# Designing an antibody against the Dok-7 PH domain

The binder covers a patch of strands and adjoining loops on the PH domain of human Dok-7, where hydrophobic side chains lie among polar and charged ones. It is an antibody Fv with a heavy chain (HC) and a light chain (LC).

Target sequence: AALVEGQVKLRDGKKWKSRWLVLRKPSPVADCLLMLVYKDKSERIKGLRERSSLTLEDICGLEPGLPYEGLVHTLAIVCLSQAIMLGFDSHEAMCAWDARIRYALG

Starting design: VH: QVQLVQSGAEVKKPGASVKVSCKAFGYSPNFGVNHWVRQAPGQGLEWVGWIDLKKGKTNYAQKFQGRVTMTRDTSISTAYMELSRLRSDDTAVYYCARPAIDNGRSLIWGQGTMVTVSS VL: DIQMTQSPSSVSASVGDRVTIACRASESISNYLNWYQQRPGKAPQLLIYAASNLESGVPSRFSGSGSGTDFTLTINSLQPEDFATYYCQQAYGKVFTFGGGTKLEIK

Structure prediction before any mutation:
């Protein structure tokens, strides 16, 4: 089951890309997150294969609200070997994702 | 985007210590990881270790255990690597690197610091 | 530690040639494999991330493929600026490891 999902801006290749993201734990005891990437909600609902997937391991922390490349409702997920930047349309969406991810990581 | 600027070249005698600095410029989270990688002349890249900038926790490659100390000063956005009991085979360019926010599992690299160990 | 075996260690080629460089991981690393180009006296520069994604500004003559344990970097129609050393690097584990490098020299 998804921990959180929705249409967000994903920073990729120095561009903001609008994507439907699904974040979930691979198991209830996992200390990592699986991120599934779809073009939009329609692809997700139709059961089409995700466009890509990424495992977020060794998460060091989250940083909400850093102004970055023209957006202010952002969430950085920083891992030992990678960092992911998400952008949101509202403060509320940003806060909801931040809270759900923090809770899942303990 | 983060830009990493390292301290200048150093010449040291065997048995001495060297401390290399790496200052981050631009947007920077209050936390993150700073990796250190070295490259001896004509050879490949070798990971030395990392430091968690917020918590100060470190992880060193086994080869460097007992000789390397990584620290940071978050008030000036600077990470440090100190290598002691230098030997001639420690002659290398030392790079700092951090995860790139734009590219998933890639690194942003500093310009490198040449450390030469000779008598 | 996950060991990365890179081959060949060097290759001599001419402008316009196609060159393929291989990298093998000692255990599955999914697609968490980066390729770097390093010119003499310079820091490594990212070419490809996540096995097959070109970094911004990298010419389309570069491509990457593979997943699991076997990965390749291909350079189509080699240009003079492509003569450099190439490294693969796994970003799967807690300890980063690099391939031994492939030096691409002009014939």
């Amino acid at each position: 089951a998804a921990l959180v999902e929705g249409q967000v801006k994903l920073r990729d290749g120095k561009k903001w890309k609008s994507r439907w993201l699904v974040l979930r734990k691979p198991s209830p005891v996992a200390d990592c997150l699986l991120m599934l990437v779809y073009k939009d909600k329609s692809e997700r609902i139709k059961g089409l294969r995700e466009r890509s997937s990424l495992t977020l391991e060794d998460i060091c922390g989250l940083e909400p609200g850093l102004p970055y490349e023209g957006l202010v409702h952002t969430l950085a997920i920083v891992c030992l070997s990678q960092a992911i930047m998400l952008g949101f349309d509202s403060h509320e969406a940003m806060c909801a994702w931040d809270a759900r991810i923090r809770y899942a990581l303990g | 985007q983060v830009q990493l600027v390292q301290s200048g070249a150093e010449v040291k005698k065997p048995g001495a210590s060297v401390k290399v600095s790496c200052k981050a410029f631009g947007y920077s989270p209050n936390f993150g990881v700073n990796h250190w990688v070295r490259q001896a002349p004509g050879q490949g890249l070798e990971w030395v270790g990392w430091i968690d900038l917020k918590k100060g926790k470190t992880n060193y490659a086994q080869k460097f255990q007992g000789r390397v100390t990584m620290t940071r000063d978050t008030s000036i956005s600077t990470a440090y690597m100190e290598l002691s009991r230098l030997r001639s085979d420690d002659t290398a360019v030392y790079y700092c690197a951090r995860p790139a926010i734009d590219n998933g599992r890639s690194l942003i690299w500093g310009q490198g610091t040449m450390v030469t160990v000779s008598s | 530690d996950i060991q990365m075996t890179q081959s060949p260690s060097s290759v001599s080629a001419s402008v316009g040639d196609r060159v393929t460089i291989a990298c093998r991981a000692s255990e599955s690393i999914s697609n968490y494999l980066n390729w770097y180009q390093q010119r003499p006296g310079k820091a490594p520069q990212l070419l490809i991330y996540a096995a097959s994604n070109l970094e911004s500004g990298v010419p389309s003559r570069f491509s990457g493929s593979g997943s699991g344990t076997d990965f390749t970097l291909t350079i189509n129609s080699l240009q003079p600026e492509d003569f450099a050393t190439y490294y693969c690097q796994q970003a799967y584990g807690k300890v980063f490891t690099f391939g031994g490098g492939t030096k691409l020299e002009i014939k």

All structures and binding outcomes here are computed from modelled interfaces, not measured. Numbering is sequential along each chain, and binder residues are marked HC or LC. Each trial mutates the parent, meaning the best design so far.

## Trial 1

Is the predicted effect of HC D102H + LC K94R on affinity positive, negative or null?

Result: Essentially null. In CDR-H3, HC H102 packs against target R11 and D12, which the aspartate only grazes, and forms a backbone hydrogen bond with target A83. LC R94 adds a salt bridge to target D58. Hydrogen bonds to target S81 and D12 disappear elsewhere, perhaps cancelling these gains. The parent stays.

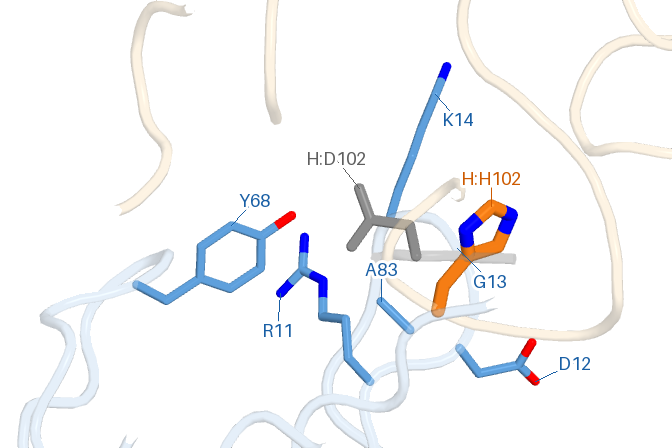
HC D102H near target R11, D12 and A83, with the old side chain gray, the new one orange and target residues blue. The close-ups each come from a single predicted structure, whose polar contacts are dashed; only those that persist from model to model count as bonds in the text.

## Trial 2

True or false: with HC D102N, predicted binding falls below the parent's.

Result: False; it is about the same. The asparagine gains a backbone hydrogen bond with target A83, while HC R105 loses its bond to target S81, plausibly an even trade. The mutation is not kept.

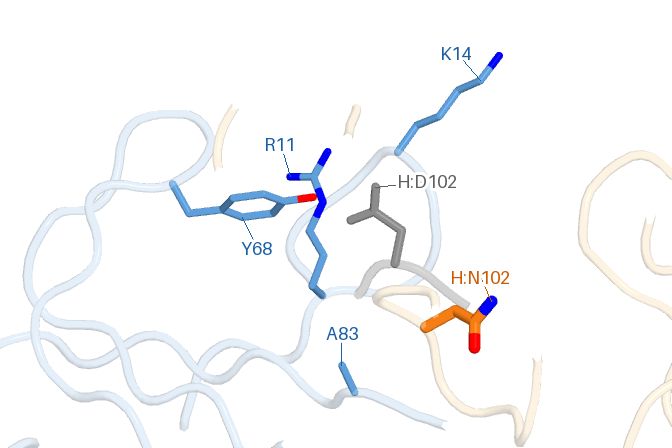
HC D102N with target R11, K14, Y68 and A83.

## Trial 3

Is HC D102S + HC G104P expected to bind less or more avidly than the parent?

Result: Far less avidly. Both original residues only brush the target, and the variant cannot be placed reliably. Proline may restrict the CDR-H3 backbone, but its effect is not isolated. Neither mutation is kept.

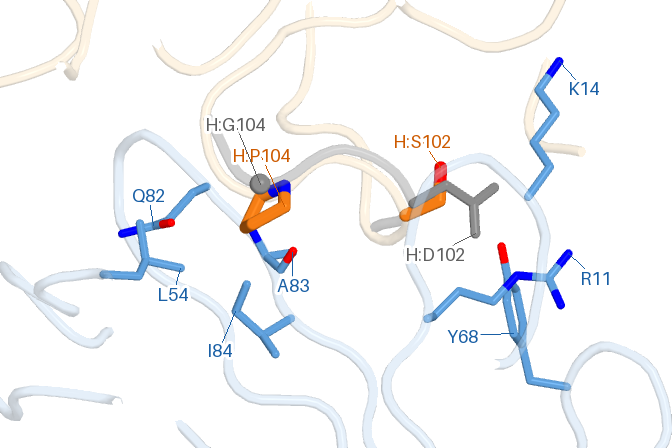
HC D102S + HC G104P, overlaid on the parent's pose, near target R11, A83 and I84.

## Trial 4

Is HC K54R + HC A100S predicted to bind better than the parent?

Result: Yes, and both mutations carry forward. In CDR-H2, HC R54 just reaches target E63, whereas the lysine has no steady partner. HC S100, like the alanine, grazes target A83. Elsewhere, HC D102 gains packing against target Y68, and HC R105 loses hydrogen bonds to target T55 and S81. Arginine may suit the acidic glutamate, but neither mutation can be credited alone.

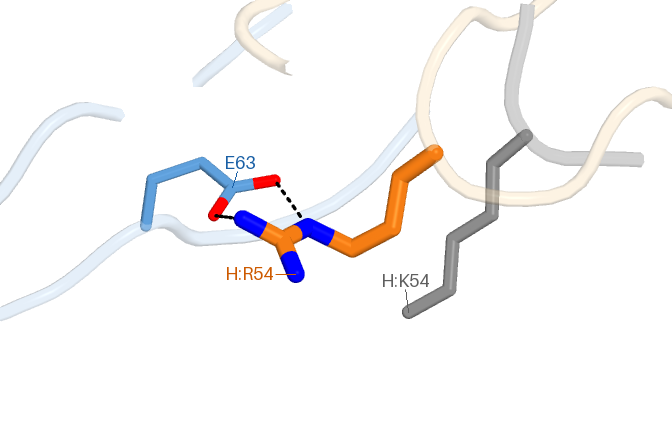
HC K54R beside target E63.

## Trial 5

What would you anticipate from HC K55W + HC P99S?

Result: A large predicted decline. In the parent, HC K55 has no steady contact, while HC P99 rests against target S81, Q82 and A83. The variant has no dependable pose. Losing proline's packing and rigidity may matter, as may tryptophan's bulk. The parent stays.

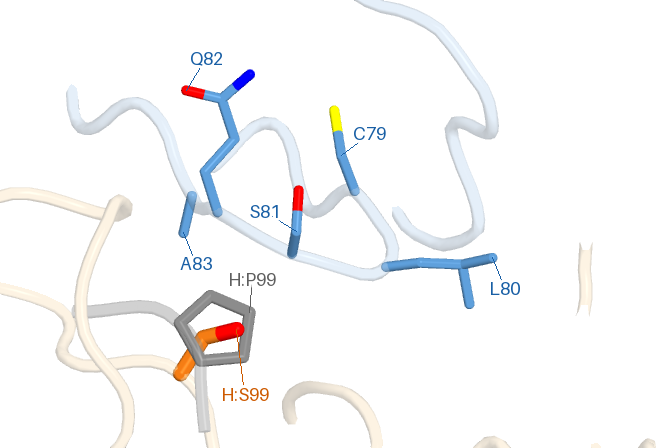
HC P99S beside target C79 through A83.

## Trial 6

Good or bad for predicted binding: HC R54N + HC S100M?

Result: Very bad. The parent's residues touch target E63 and A83 only lightly, and the variant's placement is uncertain, so contacts do not explain the drop. Both mutations are discarded.

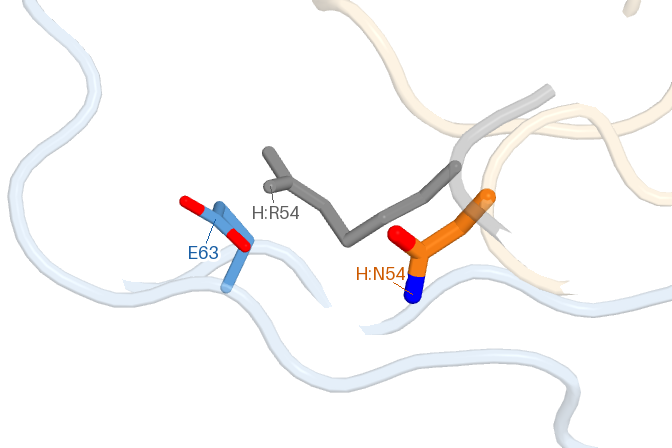
HC R54N beside target E63.

## Trial 7

Is the computed effect of HC W50R + HC D102N positive, negative or null?

Result: Strongly negative, so the parent stays. There, HC W50 lies against target L80, and HC D102 now forms a salt bridge with target R11 and a hydrogen bond with target Y68. No reliable pose emerges for the variant. Putting a charge beside leucine may be costly, but HC D102N, though tolerated in trial 2, now has more contacts to lose.

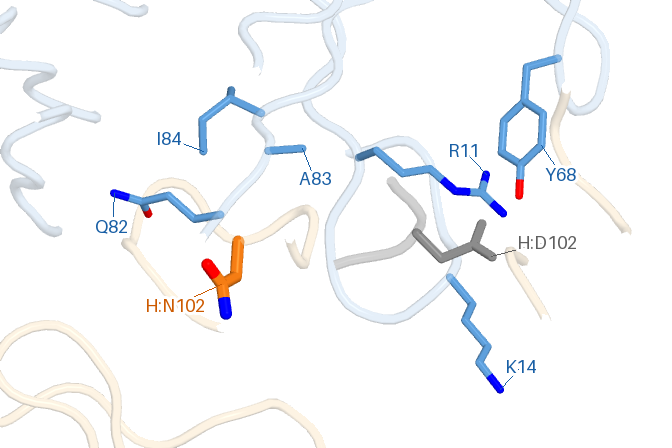
HC D102N, overlaid on the parent's pose, near target R11, K14 and Y68.

## Trial 8

True or false: HC G104I weakens predicted binding.

Result: False; it improves, and this variant becomes the parent. Glycine offers a backbone hydrogen bond with target A83. Isoleucine instead packs against target L10, D12, L54 and I84, and its backbone bonds to target D12. Its branched hydrocarbon probably covers a hydrophobic patch that glycine leaves bare. Elsewhere, LC K94 gains a salt bridge with target D58.

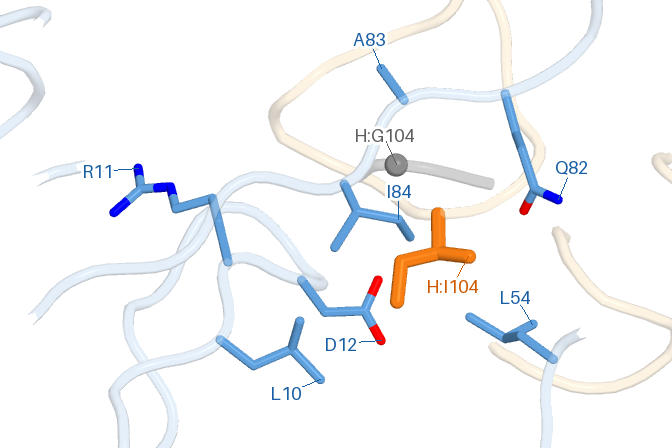
HC G104I among target L10, D12, L54 and I84.

## Trial 9

Would you expect HC F31Y + HC D102Y to bind less or more avidly?

Result: Much less avidly, by prediction. In the parent, HC F31 of CDR-H1 contacts target E63 and V78, while HC D102 engages target R11, G13, K14 and Y68. The variant cannot be positioned with confidence. Losing the aspartate's charge or accommodating larger side chains could be responsible. Neither mutation is kept.

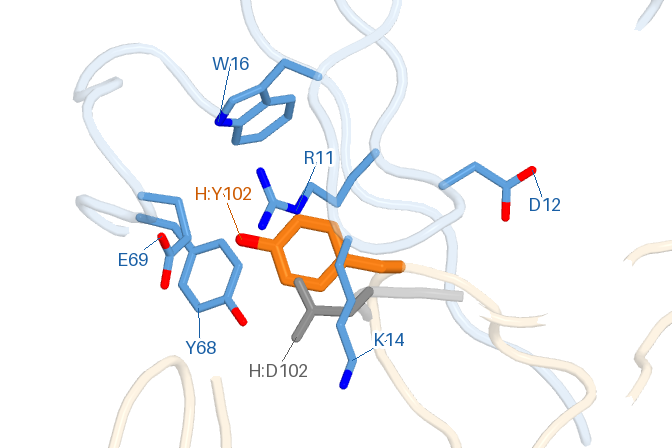
HC D102Y, overlaid on the parent's pose, near target R11, K14 and Y68.

## Trial 10

Is HC Y27I + LC F96Y predicted to be the better binder?

Result: No, it is predicted far worse and is dropped. The parent sets HC Y27 against target L66 and LC F96 against target S81. These rings may fit closely, but without a trustworthy pose for the variant, the cause remains open.

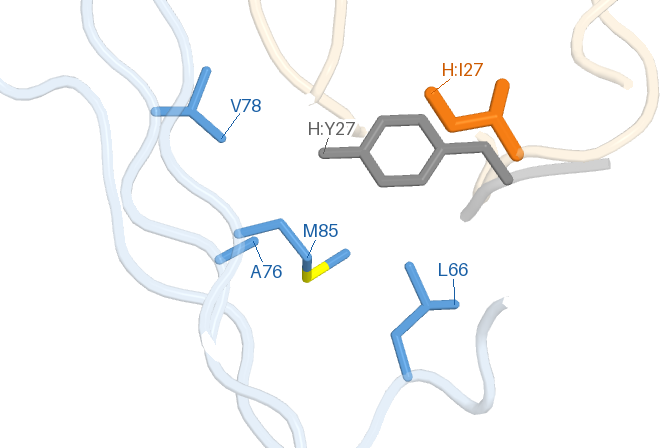
HC Y27I, overlaid on the parent's pose, near target L66, A76, V78 and M85.

## Trial 11

If you try HC D52L, what outcome do you anticipate?

Result: A steep decline in modelled binding. The CDR-H2 aspartate grazes target C60, whereas leucine meets target D58 in a different binding pose. The aspartate may therefore support the original arrangement despite its scant contact. The parent stays.

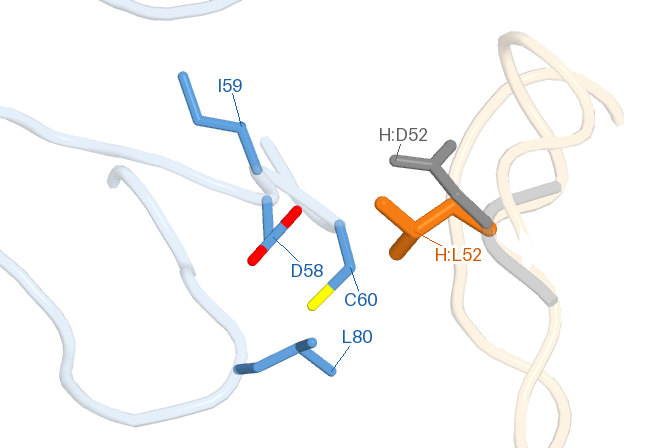
HC D52L near target D58 and C60, with the parent overlaid on the new pose.

## Trial 12

Good or bad for computed binding: HC I104E + HC R105I?

Result: Very bad, and neither is kept. HC E104 retains contact with target L54 and I84 but loses target L10 and D12. HC I105 touches target Q82, giving up arginine's packing against target L54 and hydrogen bond to the target S53 backbone. A carboxylate probably suits the hydrophobic patch poorly, though either mutation could contribute.

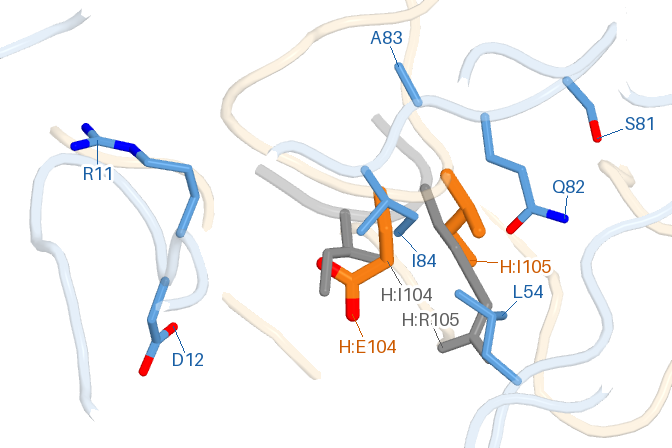
HC I104E + HC R105I near target D12, L54, Q82 and I84.

## Trial 13

Is the predicted effect of HC P29S + LC E55Q positive, negative or null?

Result: Positive, and both carry forward. Neither new residue contacts the target steadily; previously, LC E55 just brushes target K14. Elsewhere, HC F31 gains target L66, HC P99 gains target A83, and LC Y32 hydrogen-bonds to target E57, while some contacts with target S53, D12 and D58 lapse. The benefit seems indirect and cannot be assigned to either mutation.

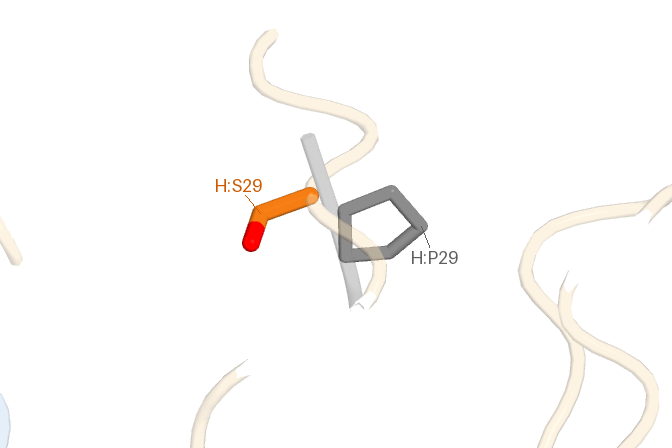
HC P29S, with no target residue near enough to draw.

## Trial 14

True or false: HC N103P is predicted to bind less well than the parent.

Result: True, far less well. The asparagine hydrogen-bonds to the target G13 backbone, and the variant finds no convincing pose. Proline cannot donate a hydrogen bond and may also distort CDR-H3. The parent stays.

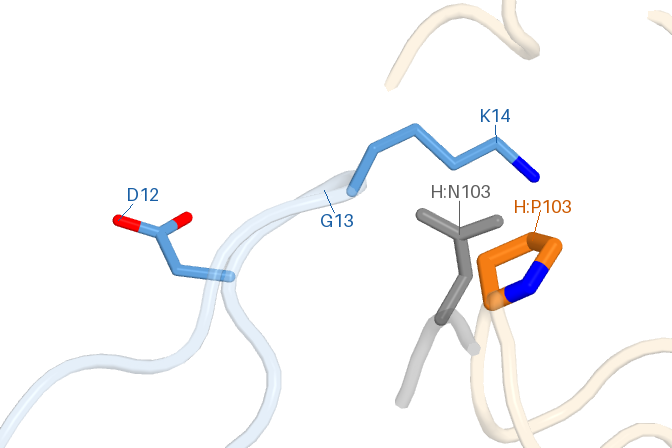
HC N103P beside target D12, G13 and K14.

## Trial 15

Is HC N103D + HC L107F modelled to bind less or more avidly?

Result: More avidly, and both are kept. HC D103 retains the bond to the target G13 backbone, despite sitting near the like charge of target D12. HC F107 packs against target S81, which leucine hardly reaches, and HC R105 regains its bond to the target S53 backbone. Better packing may outweigh the repulsion, but the mutations are not tested separately.

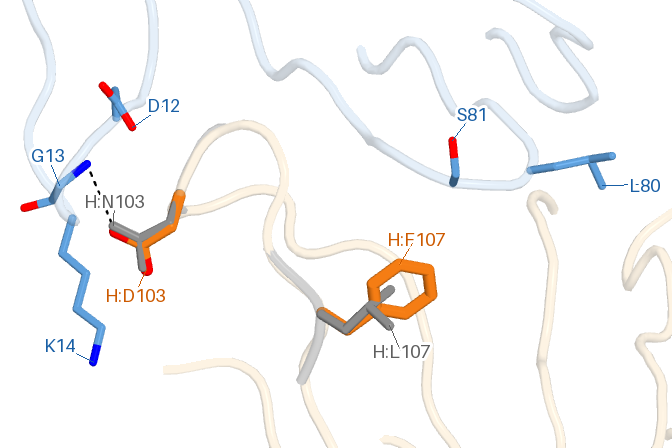
HC N103D + HC L107F near target D12, G13 and S81.

## Trial 16

Is HC S100R + HC R105S predicted to improve on the parent?

Result: No, it is predicted far worse and is dropped. In the parent, HC S100 grazes target A83, and HC R105 engages target S53 and L54. The variant's pose is unresolved. Crowding by the new arginine and loss of the old one's reach are both plausible causes.

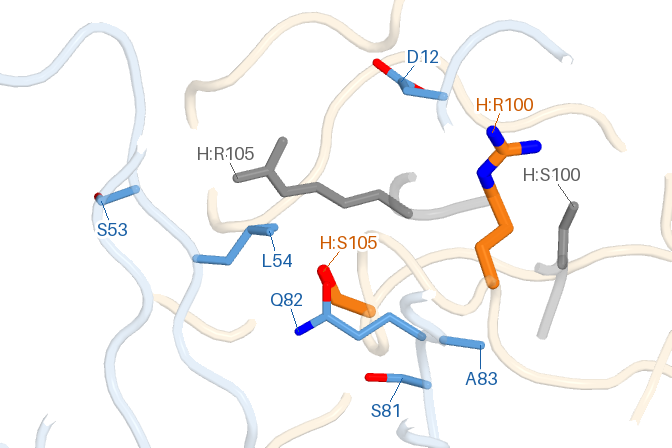
HC S100R + HC R105S, overlaid on the parent's pose, near target S53, L54 and A83.

## The final design

The best design comes from trial 15 and carries HC P29S + HC K54R + HC A100S + HC N103D + HC G104I + HC L107F + LC E55Q. It is predicted to bind far better than the start, with a confidently modelled interface.

Final sequence: VH: QVQLVQSGAEVKKPGASVKVSCKAFGYSSNFGVNHWVRQAPGQGLEWVGWIDLRKGKTNYAQKFQGRVTMTRDTSISTAYMELSRLRSDDTAVYYCARPSIDDIRSFIWGQGTMVTVSS VL: DIQMTQSPSSVSASVGDRVTIACRASESISNYLNWYQQRPGKAPQLLIYAASNLQSGVPSRFSGSGSGTDFTLTINSLQPEDFATYYCQQAYGKVFTFGGGTKLEIK

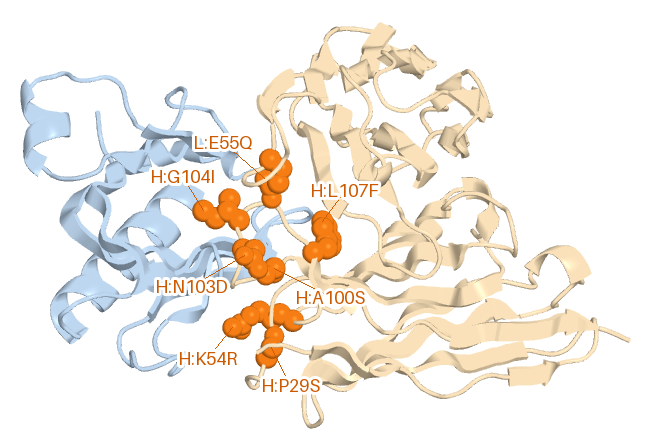
The final complex, with the target pale blue, the binder pale orange and mutated side chains as orange spheres.

## What this target wants

The predictions most clearly favor a hydrophobic side chain at HC 104, facing target L10 and L54. They also favor designs with aromatic rings at HC 27 and 31 near target L66, and at HC 50, HC 107 and LC 96 around target L80 and S81, alongside HC P99.

Complementary charges surround this packing: HC D102 pairs with target R11, HC R54 with target E63, and LC K94 with target D58. The long HC R105 reaches the target S53 backbone.

The predictions argue against proline at HC 103 and leucine at HC 52. Proline or glutamate at HC 104, large residues at HC 100 and replacements for HC R105 also look risky, though that evidence comes only from paired mutations.